Reading a nanobody interface with YggL

The target is YggL, a 50S ribosome-binding protein from Gammaproteobacteria. The site covers a glycine-rich stretch of beta sheet, an acidic helix and nearby loops.

Target sequence: MKSLSAHEINKPRNRRLRKKLRIAEFREFGIDIRIVFCREIISHDAALDLWIDFVESQDWAFGGGGNEGGESFSGFICHSGRGTLAEPDLLAIQEWSKKQNWIKNVTHNLQDAWHSN

Starting nanobody: EVQLVESGGRLVRTGGSLRLSCAASGSTDDIDRVGWFRQAPGKEREVVALIYIDDGRTWHADFVKGRFTISRDNAKNTVYLQMNSLKPEDTAVYYCAALLRSTRKPYWGQGTQVTVSS

Backbone model:
Amino acid sequence: MKSLSAHEINKPRNRRLRKKLRIAEFREFGIDIRIVFCREIISHDAALDLWIDFVESQDWAFGGGGNEGGESFSGFICHSGRGTLAEPDLLAIQEWSKKQNWIKNVTHNLQDAWHSN
Amino acid sequence: EVQLVESGGRLVRTGGSLRLSCAASGSTDDIDRVGWFRQAPGKEREVVALIYIDDGRTWHADFVKGRFTISRDNAKNTVYLQMNSLKPEDTAVYYCAALLRSTRKPYWGQGTQVTVSS
Repeated sequence: MKSLSAHEINKPRNRRLRKKLRIAEFREFGIDIRIVFCREIISHDAALDLWIDFVESQDWAFGGGGNEGGESFSGFICHSGRGTLAEPDLLAIQEWSKKQNWIKNVTHNLQDAWHSN
Repeated sequence: EVQLVESGGRLVRTGGSLRLSCAASGSTDDIDRVGWFRQAPGKEREVVALIYIDDGRTWHADFVKGRFTISRDNAKNTVYLQMNSLKPEDTAVYYCAALLRSTRKPYWGQGTQVTVSS
């Protein structure tokens, strides 16, 4: 399904169409993510592996990455199937990240998974 | 087992438009999602846009919203990045990457240079 413009999103539509188009009360969200980590503690590949383990444990999918020798990675997480992420999922990321001694900073924001352009 | 070739990068003026192509070959049926990434001089590589092959869902980073659009042509196994309203800060090497259903590691293309002049 192609992303809708703001004008198209705001057109009046019946409930069935709003659900099909993932608009209004049927919006589906993902999370923009950026993680900065300490290279003295963990390699880029190992940090990504731990991150992906967490993401998959939540039934989410991650698309993104960074430089092999870098100190950060970024991308987008969304539900692996039909579904939405929400404020409690931001908290889950925050709580998971606090347990990782290698994370310097996590930036995360909810973002429409279908009509964010 | 998957090969990606980017094309279309060139020099353009501020405000101009450009379309990048990512042609996939090999085991293309195993591709789960494709992304465009960019790396500017002195910066780390960053994700620009993503497309999920099975449902066509797309995502675009905040810094390109309203200006860039990812799309695909399944008949040609090609993913595109339409880039409008280009700014000097968009100057970078642009890479496409494919994530396969069978593995966590993405396959990367060689990159294509986009340069936006004032």

Residues are numbered sequentially along each chain, not by an antibody scheme. All structures and binding effects here come from computation rather than experiment. Each step substitutes binder residues in the running best, initially the starting nanobody, and is compared with it.

Problem 1. Tyr52, in the binder's CDR2 loop, rests against target Cys78. What does Tyr52→Pro do?

Solution. Predicted binding is weaker, and no reliable pose emerges. Proline may distort the backbone here.

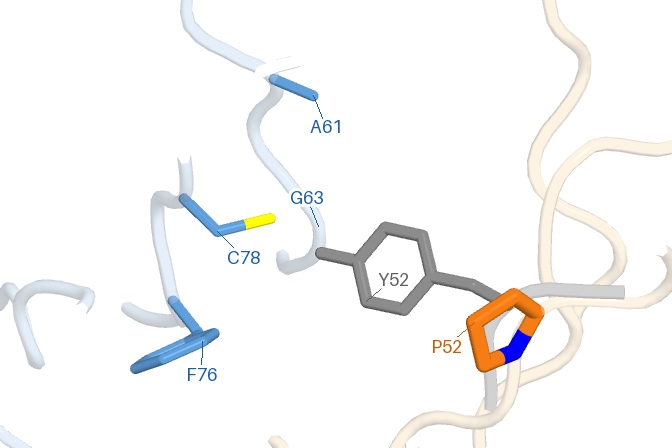
Tyr52→Pro overlaid on the earlier pose, with the old side chain gray, the new one orange, and target Ala61, Gly63, Phe76 and Cys78 blue. Throughout, dashed lines are the polar contacts of just the one model drawn; only those that persist from model to model count as bonds in the text.

Problem 2. Arg57 in CDR2 contacts target Cys78, Ala113 and Trp114. Arg104 in CDR3 touches target Ile52 and forms a salt bridge with Asp53. How do Arg57→Ala and Arg104→Ile fare?

Solution. The pair is predicted to be deleterious. The binder's placement becomes uncertain, and either lost arginine could be responsible.

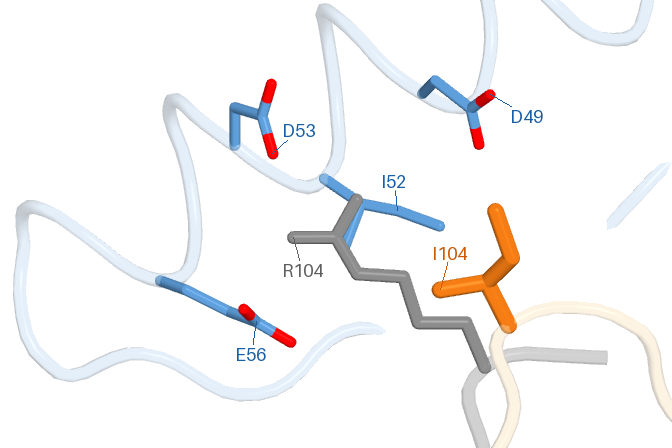
Arg104→Ile overlaid on the earlier pose, near target Ile52 and Asp53.

Problem 3. Asp54 in CDR2 has no lasting target contact, and Leu99 in CDR3 grazes target Phe62. What follows from Asp54→Gly with Leu99→Gln?

Solution. Predicted binding is much stronger, and this becomes the running best. Neither new residue holds a steady contact, and binder Thr69 loses its hydrogen bond to target Asn117, so the contacts do not explain the gain.

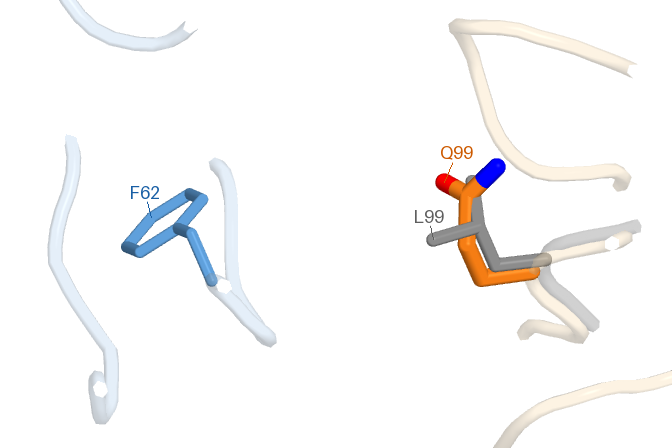
Leu99→Gln beside target Phe62.

Problem 4. Neither Asp29 in CDR1 nor Gln99 consistently touches the target. Do Asp29→Ser and Gln99→Ile change anything?

Solution. Together they are predicted to be beneficial, and both carry forward. Ile99 lies against target Gly63 and Gly64, binder Leu50 reaches target Phe76, and binder Lys105 gains a salt bridge to target Asp49. Glycines leave the sheet exposed, so a nonpolar cover may help, though Ser29 could also contribute.

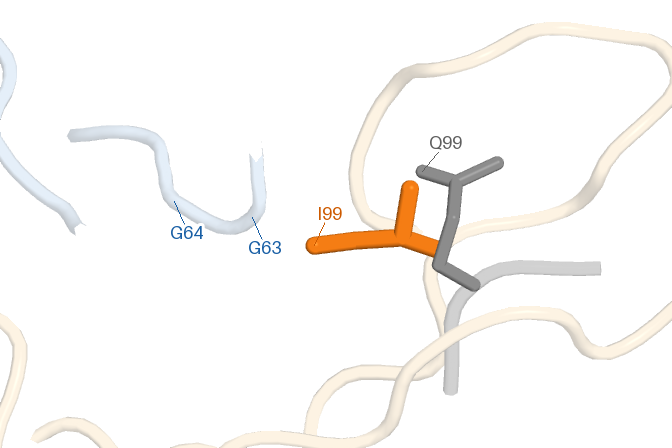
Gln99→Ile beside target Gly63 and Gly64.

Problem 5. Tyr52 now hydrogen-bonds to the backbone of target Gly63 and Phe76 and rests on Phe76 and Cys78. What about Tyr52→Leu?

Solution. The substitution is predicted to be neutral, so the running best stands. Leu52 only brushes target Cys78, suggesting that tyrosine's ring and hydrogen bonds are dispensable.

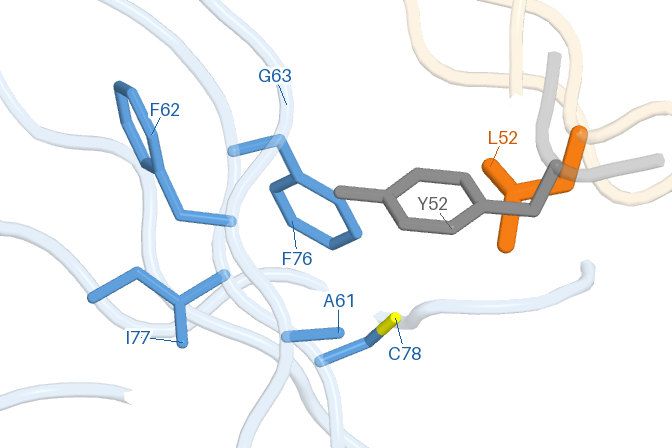
Tyr52→Leu near target Gly63, Phe76 and Cys78.

Problem 6. Lys105 in CDR3 forms salt bridges with target Asp45 and Asp49 and bonds to the Asp45 backbone. What happens with Lys105→Arg plus Tyr52→Phe, beside target Phe76?

Solution. Predicted binding is about the same, and neither is kept. Arg105 preserves both salt bridges, while Phe52 retains the ring contacts without the hydrogen bonds. Conserving the positive charge probably makes the exchange at 105 tolerable.

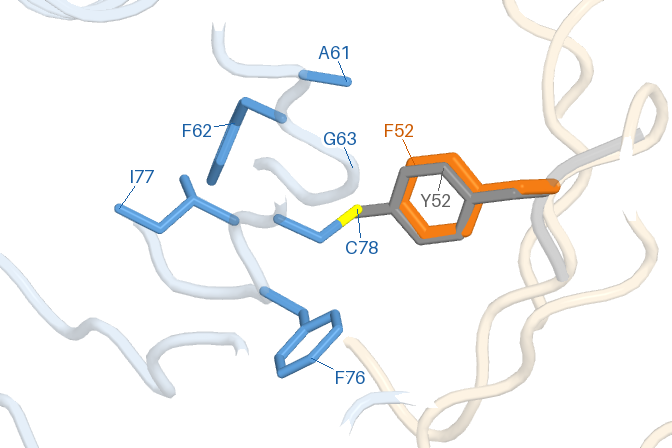
Tyr52→Phe near target Gly63, Phe76 and Cys78.

Problem 7. Arg33 in CDR1 touches target Phe62 and hydrogen-bonds to its backbone, while Lys105 pairs with the two target aspartates. What do Arg33→Tyr and Lys105→Asn do?

Solution. Predicted binding is much weaker. Tyr33 meets target Gly63 and bonds to the Gly64 backbone, but Asn105 has no stable partner. The lost salt bridges are a plausible cause, although tyrosine may also fit poorly.

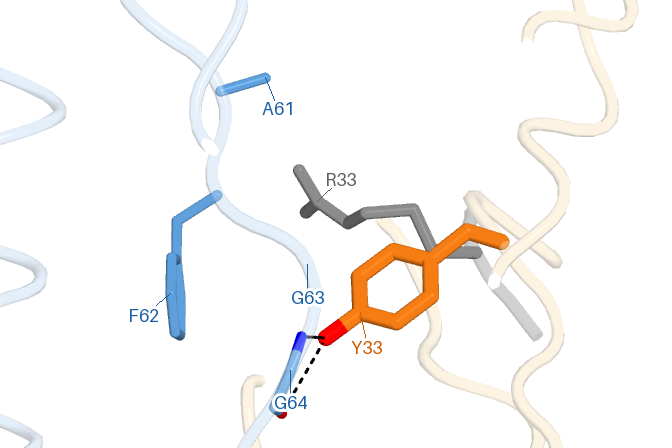
Arg33→Tyr near target Phe62, Gly63 and Gly64.

Problem 8. Arg57 lies against target Cys78 and Trp114 and bonds to the His79 backbone. Tyr52 shares the Cys78 contact. How does Arg57→Lys with Tyr52→Phe compare?

Solution. This step is predicted to be neutral and is not adopted. Lys57 keeps those contacts and adds target Ala113, while Phe52 covers target Phe62, Gly63, Phe76 and Cys78. Another long, positive side chain apparently serves at 57.

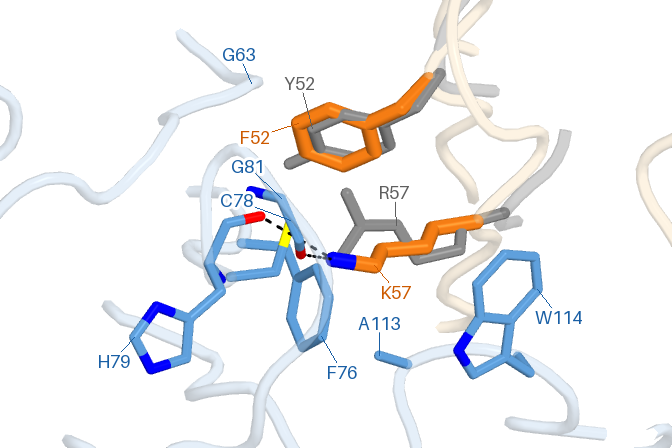
Arg57→Lys and Tyr52→Phe near target Phe76, Cys78, His79 and Trp114.

Problem 9. Asp55 and Arg57 in CDR2 both lean on target Trp114. What is the effect of Asp55→Val with Arg57→Met?

Solution. The combination is predicted to be strongly deleterious, leaving no dependable pose. Methionine is long but uncharged, so length alone may be insufficient, though Val55 could equally be at fault.

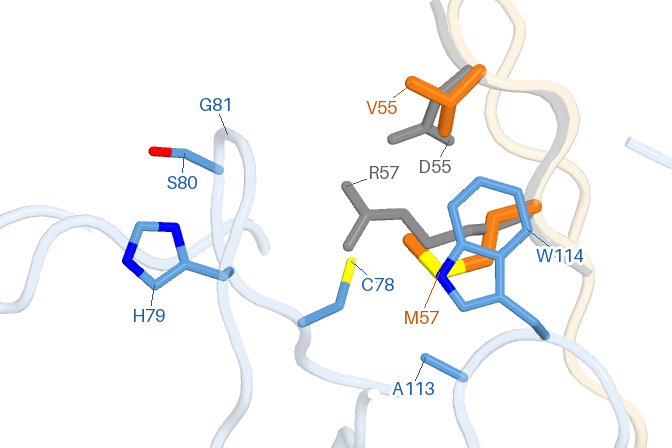
Arg57→Met and Asp55→Val overlaid on the earlier pose, near target Cys78, His79 and Trp114.

Problem 10. Arg57 spans target Cys78, His79 and Trp114. What does Arg57→Gly do alone?

Solution. Predicted binding is far weaker, and the complex cannot be modelled with confidence. This isolates position 57: glycine probably removes needed contact surface and may also loosen the backbone.

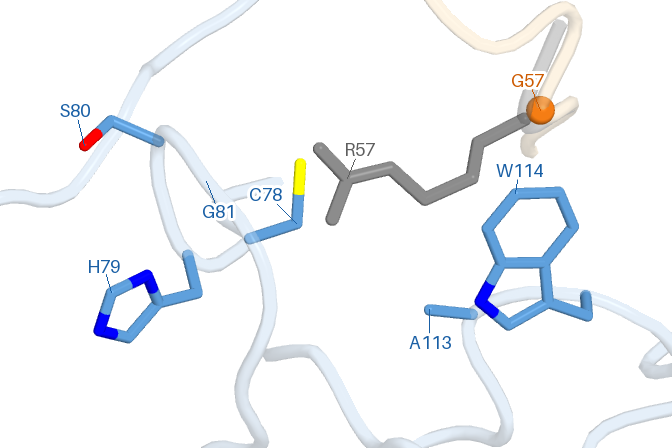
Arg57→Gly overlaid on the earlier pose, near target Cys78, His79 and Trp114.

Problem 11. Thr58 in CDR2 skims target Ser3 and Ala113. Arg104 touches target Ile52 and pairs with Asp53 and Glu56. What comes of Thr58→Trp and Arg104→Asn?

Solution. Much weaker predicted binding results, and the binder shifts. Trp58 meets target Asn10, while Asn104 contacts target Phe29 and the Arg27 backbone. Added bulk, lost charge or both may dislodge the earlier arrangement.

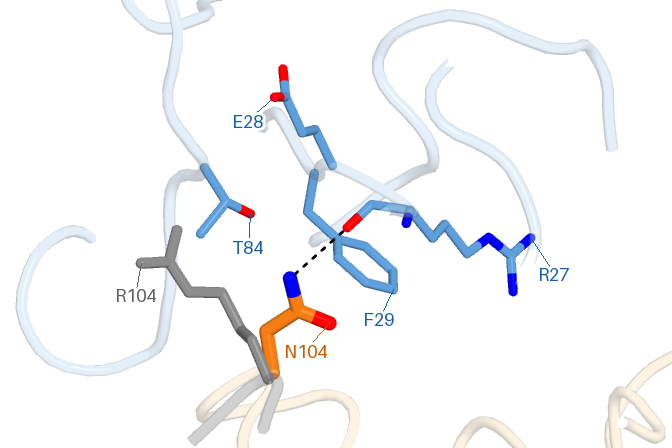
Arg104→Asn near target Arg27 and Phe29, with the old binder overlaid on the new pose.

Problem 12. Leu50 in CDR2 sits on target Gly63 and Phe76, and Arg57 on target Cys78 and Trp114. How do Leu50→Ile and Arg57→Asn fare?

Solution. They are predicted to be strongly deleterious, with no trustworthy pose. Short, neutral asparagine probably cannot replace arginine, but the effect of Ile50 is not separated.

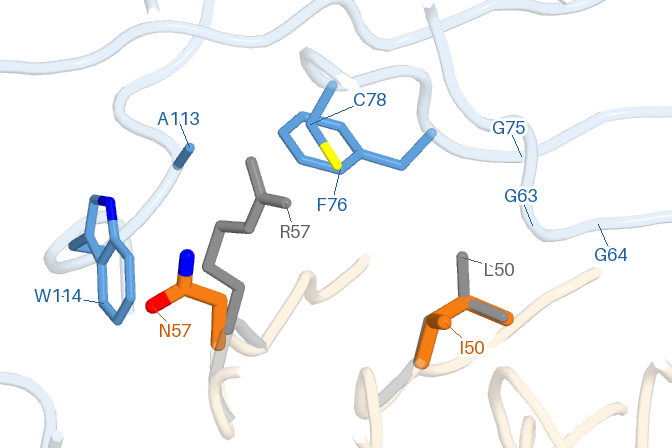
Arg57→Asn and Leu50→Ile overlaid on the earlier pose, near target Gly63, Phe76, Cys78 and Trp114.

Problem 13. Ile99 covers target Gly63 and Gly64, and Arg104 faces the target's acidic helix. What about Ile99→His with Arg104→Tyr?

Solution. Predicted binding is much weaker, and the placement is unresolved. Tyrosine cannot form arginine's salt bridges, and histidine may sit awkwardly over the glycines.

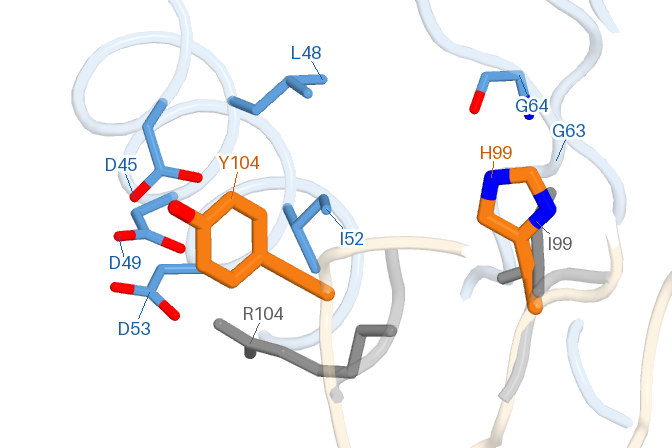
Arg104→Tyr and Ile99→His overlaid on the earlier pose, near target Ile52, Asp53, Gly63 and Gly64.

Problem 14. Lys105 pairs with target Asp45 and Asp49, while its CDR3 neighbor Pro106 lightly touches target Gly64 and Gly65. What do Lys105→Arg and Pro106→Ala do?

Solution. The pair is predicted to be strongly deleterious and yields no reliable pose. Since Arg105 is tolerated in step 6, suspicion falls on the loss of proline, whose rigidity may shape the loop.

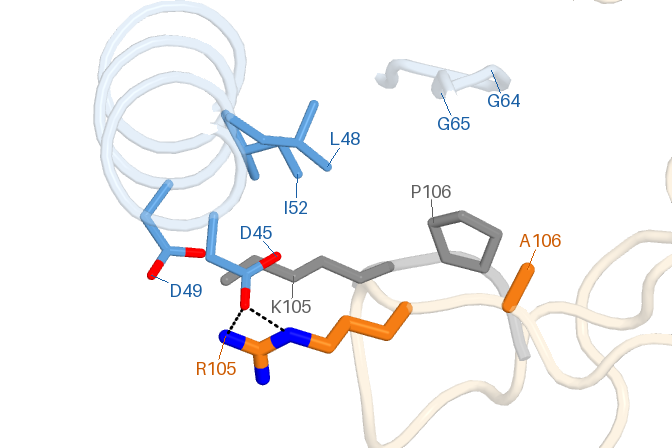
Lys105→Arg and Pro106→Ala near target Asp45, Asp49, Gly64 and Gly65.

Problem 15. Arg33 rests against target Phe62 and bonds to its backbone. What follows from Arg33→Ile?

Solution. Predicted binding is stronger, making this the running best. Ile33 settles on target Gly63, binder Glu44 gains packing against target Glu71, and binder Lys105 against target Ile52. A compact, branched side chain may fit the flat strand well enough to outweigh the lost hydrogen bond.

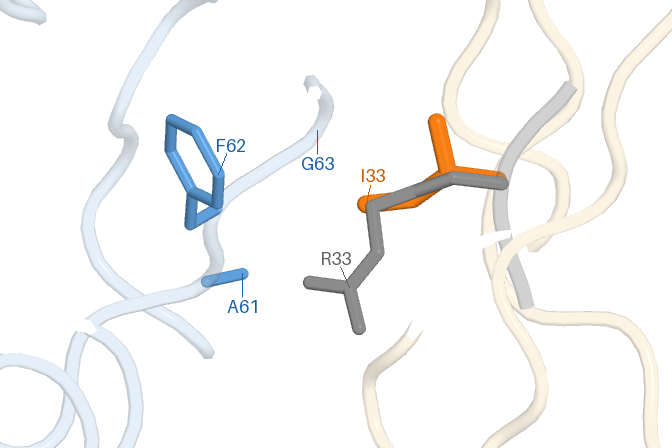
Arg33→Ile near target Ala61, Phe62 and Gly63.

Problem 16. With Ile33 on target Gly63, how does Ile33→Leu compare?

Solution. Predicted binding is far weaker. Leu33 still touches Gly63, but binder Leu50 and Tyr52 both lose their packing against target Phe76. Branching close to the backbone may matter more than hydrophobicity alone.

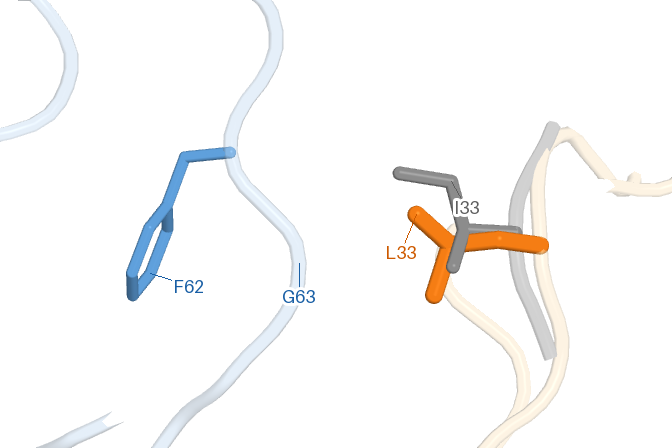
Ile33→Leu near target Phe62 and Gly63.

Problem 17. Ile99 now only grazes target Phe62, Gly63 and Gly64, and Pro106 brushes target Leu48, Gly64 and Gly65. What happens with Ile99→Val and Pro106→Phe?

Solution. This step is predicted to be strongly deleterious, and no clear pose remains. That fits a structural role for proline, although Val99 may share the blame.

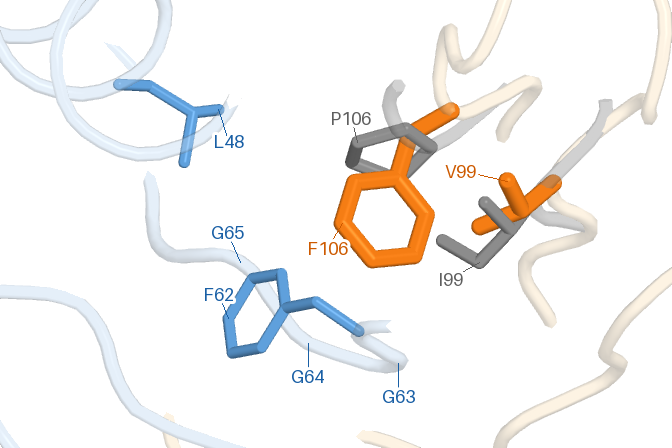
Pro106→Phe and Ile99→Val overlaid on the earlier pose, near target Leu48, Gly63, Gly64 and Gly65.

Problem 18. Tyr52 contacts target Phe76 and Cys78 and bonds to the Phe76 backbone. What does Tyr52→Arg do?

Solution. Predicted binding is essentially unchanged, so tyrosine stays. Arg52 bonds instead to the backbone of target Ser80, and binder Gly66 and Phe68 gain backbone bonds to target Asn117. These may offset the lost ring contacts.

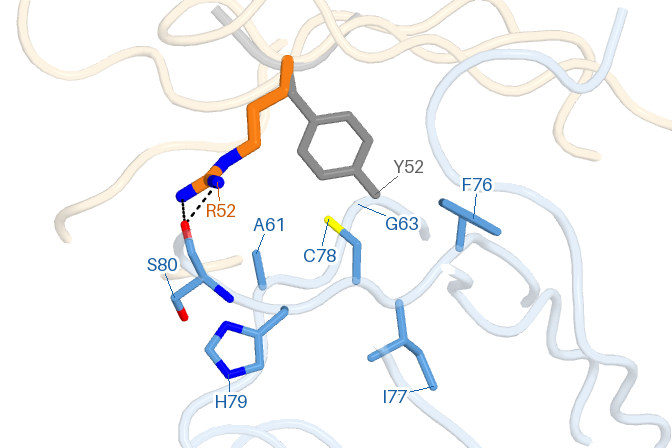
Tyr52→Arg near target Phe76, Cys78 and Ser80.

Problem 19. Asp55 touches target Trp114 and shares a backbone hydrogen bond with target Met1. Lys105 engages target Asp45, Asp49 and Ile52. How do Asp55→Leu and Lys105→Asn fare?

Solution. Predicted binding is much weaker, without a dependable pose. Asparagine again removes the charge facing the helix, a likely cost, but Leu55 may hurt too.

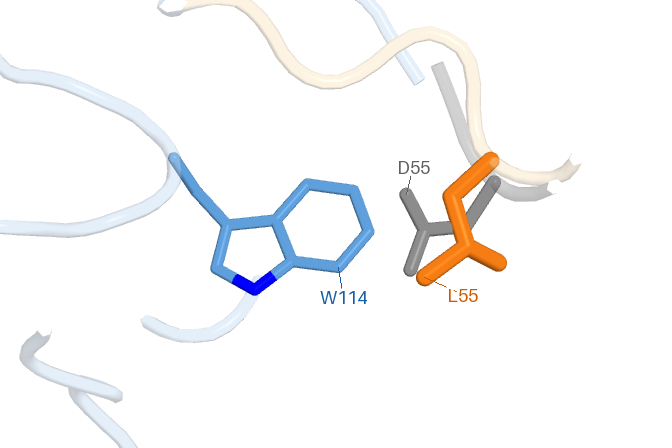
Asp55→Leu overlaid on the earlier pose, beside target Trp114.

The best design overall comes from step 15. It differs from the start by Asp29→Ser, Arg33→Ile, Asp54→Gly and Leu99→Ile, with much stronger predicted binding and a confidently modelled interface.

Final sequence: EVQLVESGGRLVRTGGSLRLSCAASGSTSDIDIVGWFRQAPGKEREVVALIYIGDGRTWHADFVKGRFTISRDNAKNTVYLQMNSLKPEDTAVYYCAAILRSTRKPYWGQGTQVTVSS

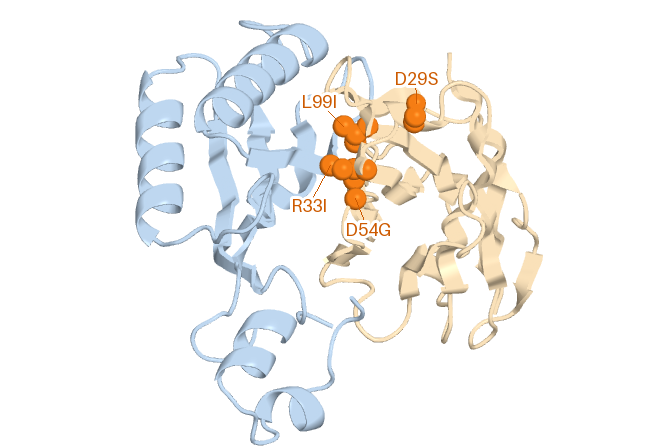
The final complex, with the target pale blue, the binder pale orange and side chains that differ from the start as orange spheres.

Over the target's sheet, the predictions favor nonpolar side chains of the proper shape. Binder Ile33 and Leu50 cover target Gly63, and at 33 isoleucine outperforms arginine and, by a wide margin, leucine. Binder Phe37, Glu44, Arg45, Val47 and Trp59 extend the interface but are never varied. Ser29, Gly54 and Ile99 arrive in favorable pairs, so their individual worth is unknown.

The predictions also favor long, positive side chains on the binder: arginine or lysine at 57 against target Cys78, His79 and Trp114, and Arg104 with lysine or arginine at 105 along the acidic helix. Binder position 52 is permissive, accepting tyrosine, phenylalanine, leucine or arginine.

They disfavor proline at binder position 52, glycine at 57 and leucine at 33. Every variant that neutralizes 104 or 105, or replaces Asp55 or Pro106, also has weaker predicted binding, so those features are best retained, though that evidence comes only from paired substitutions.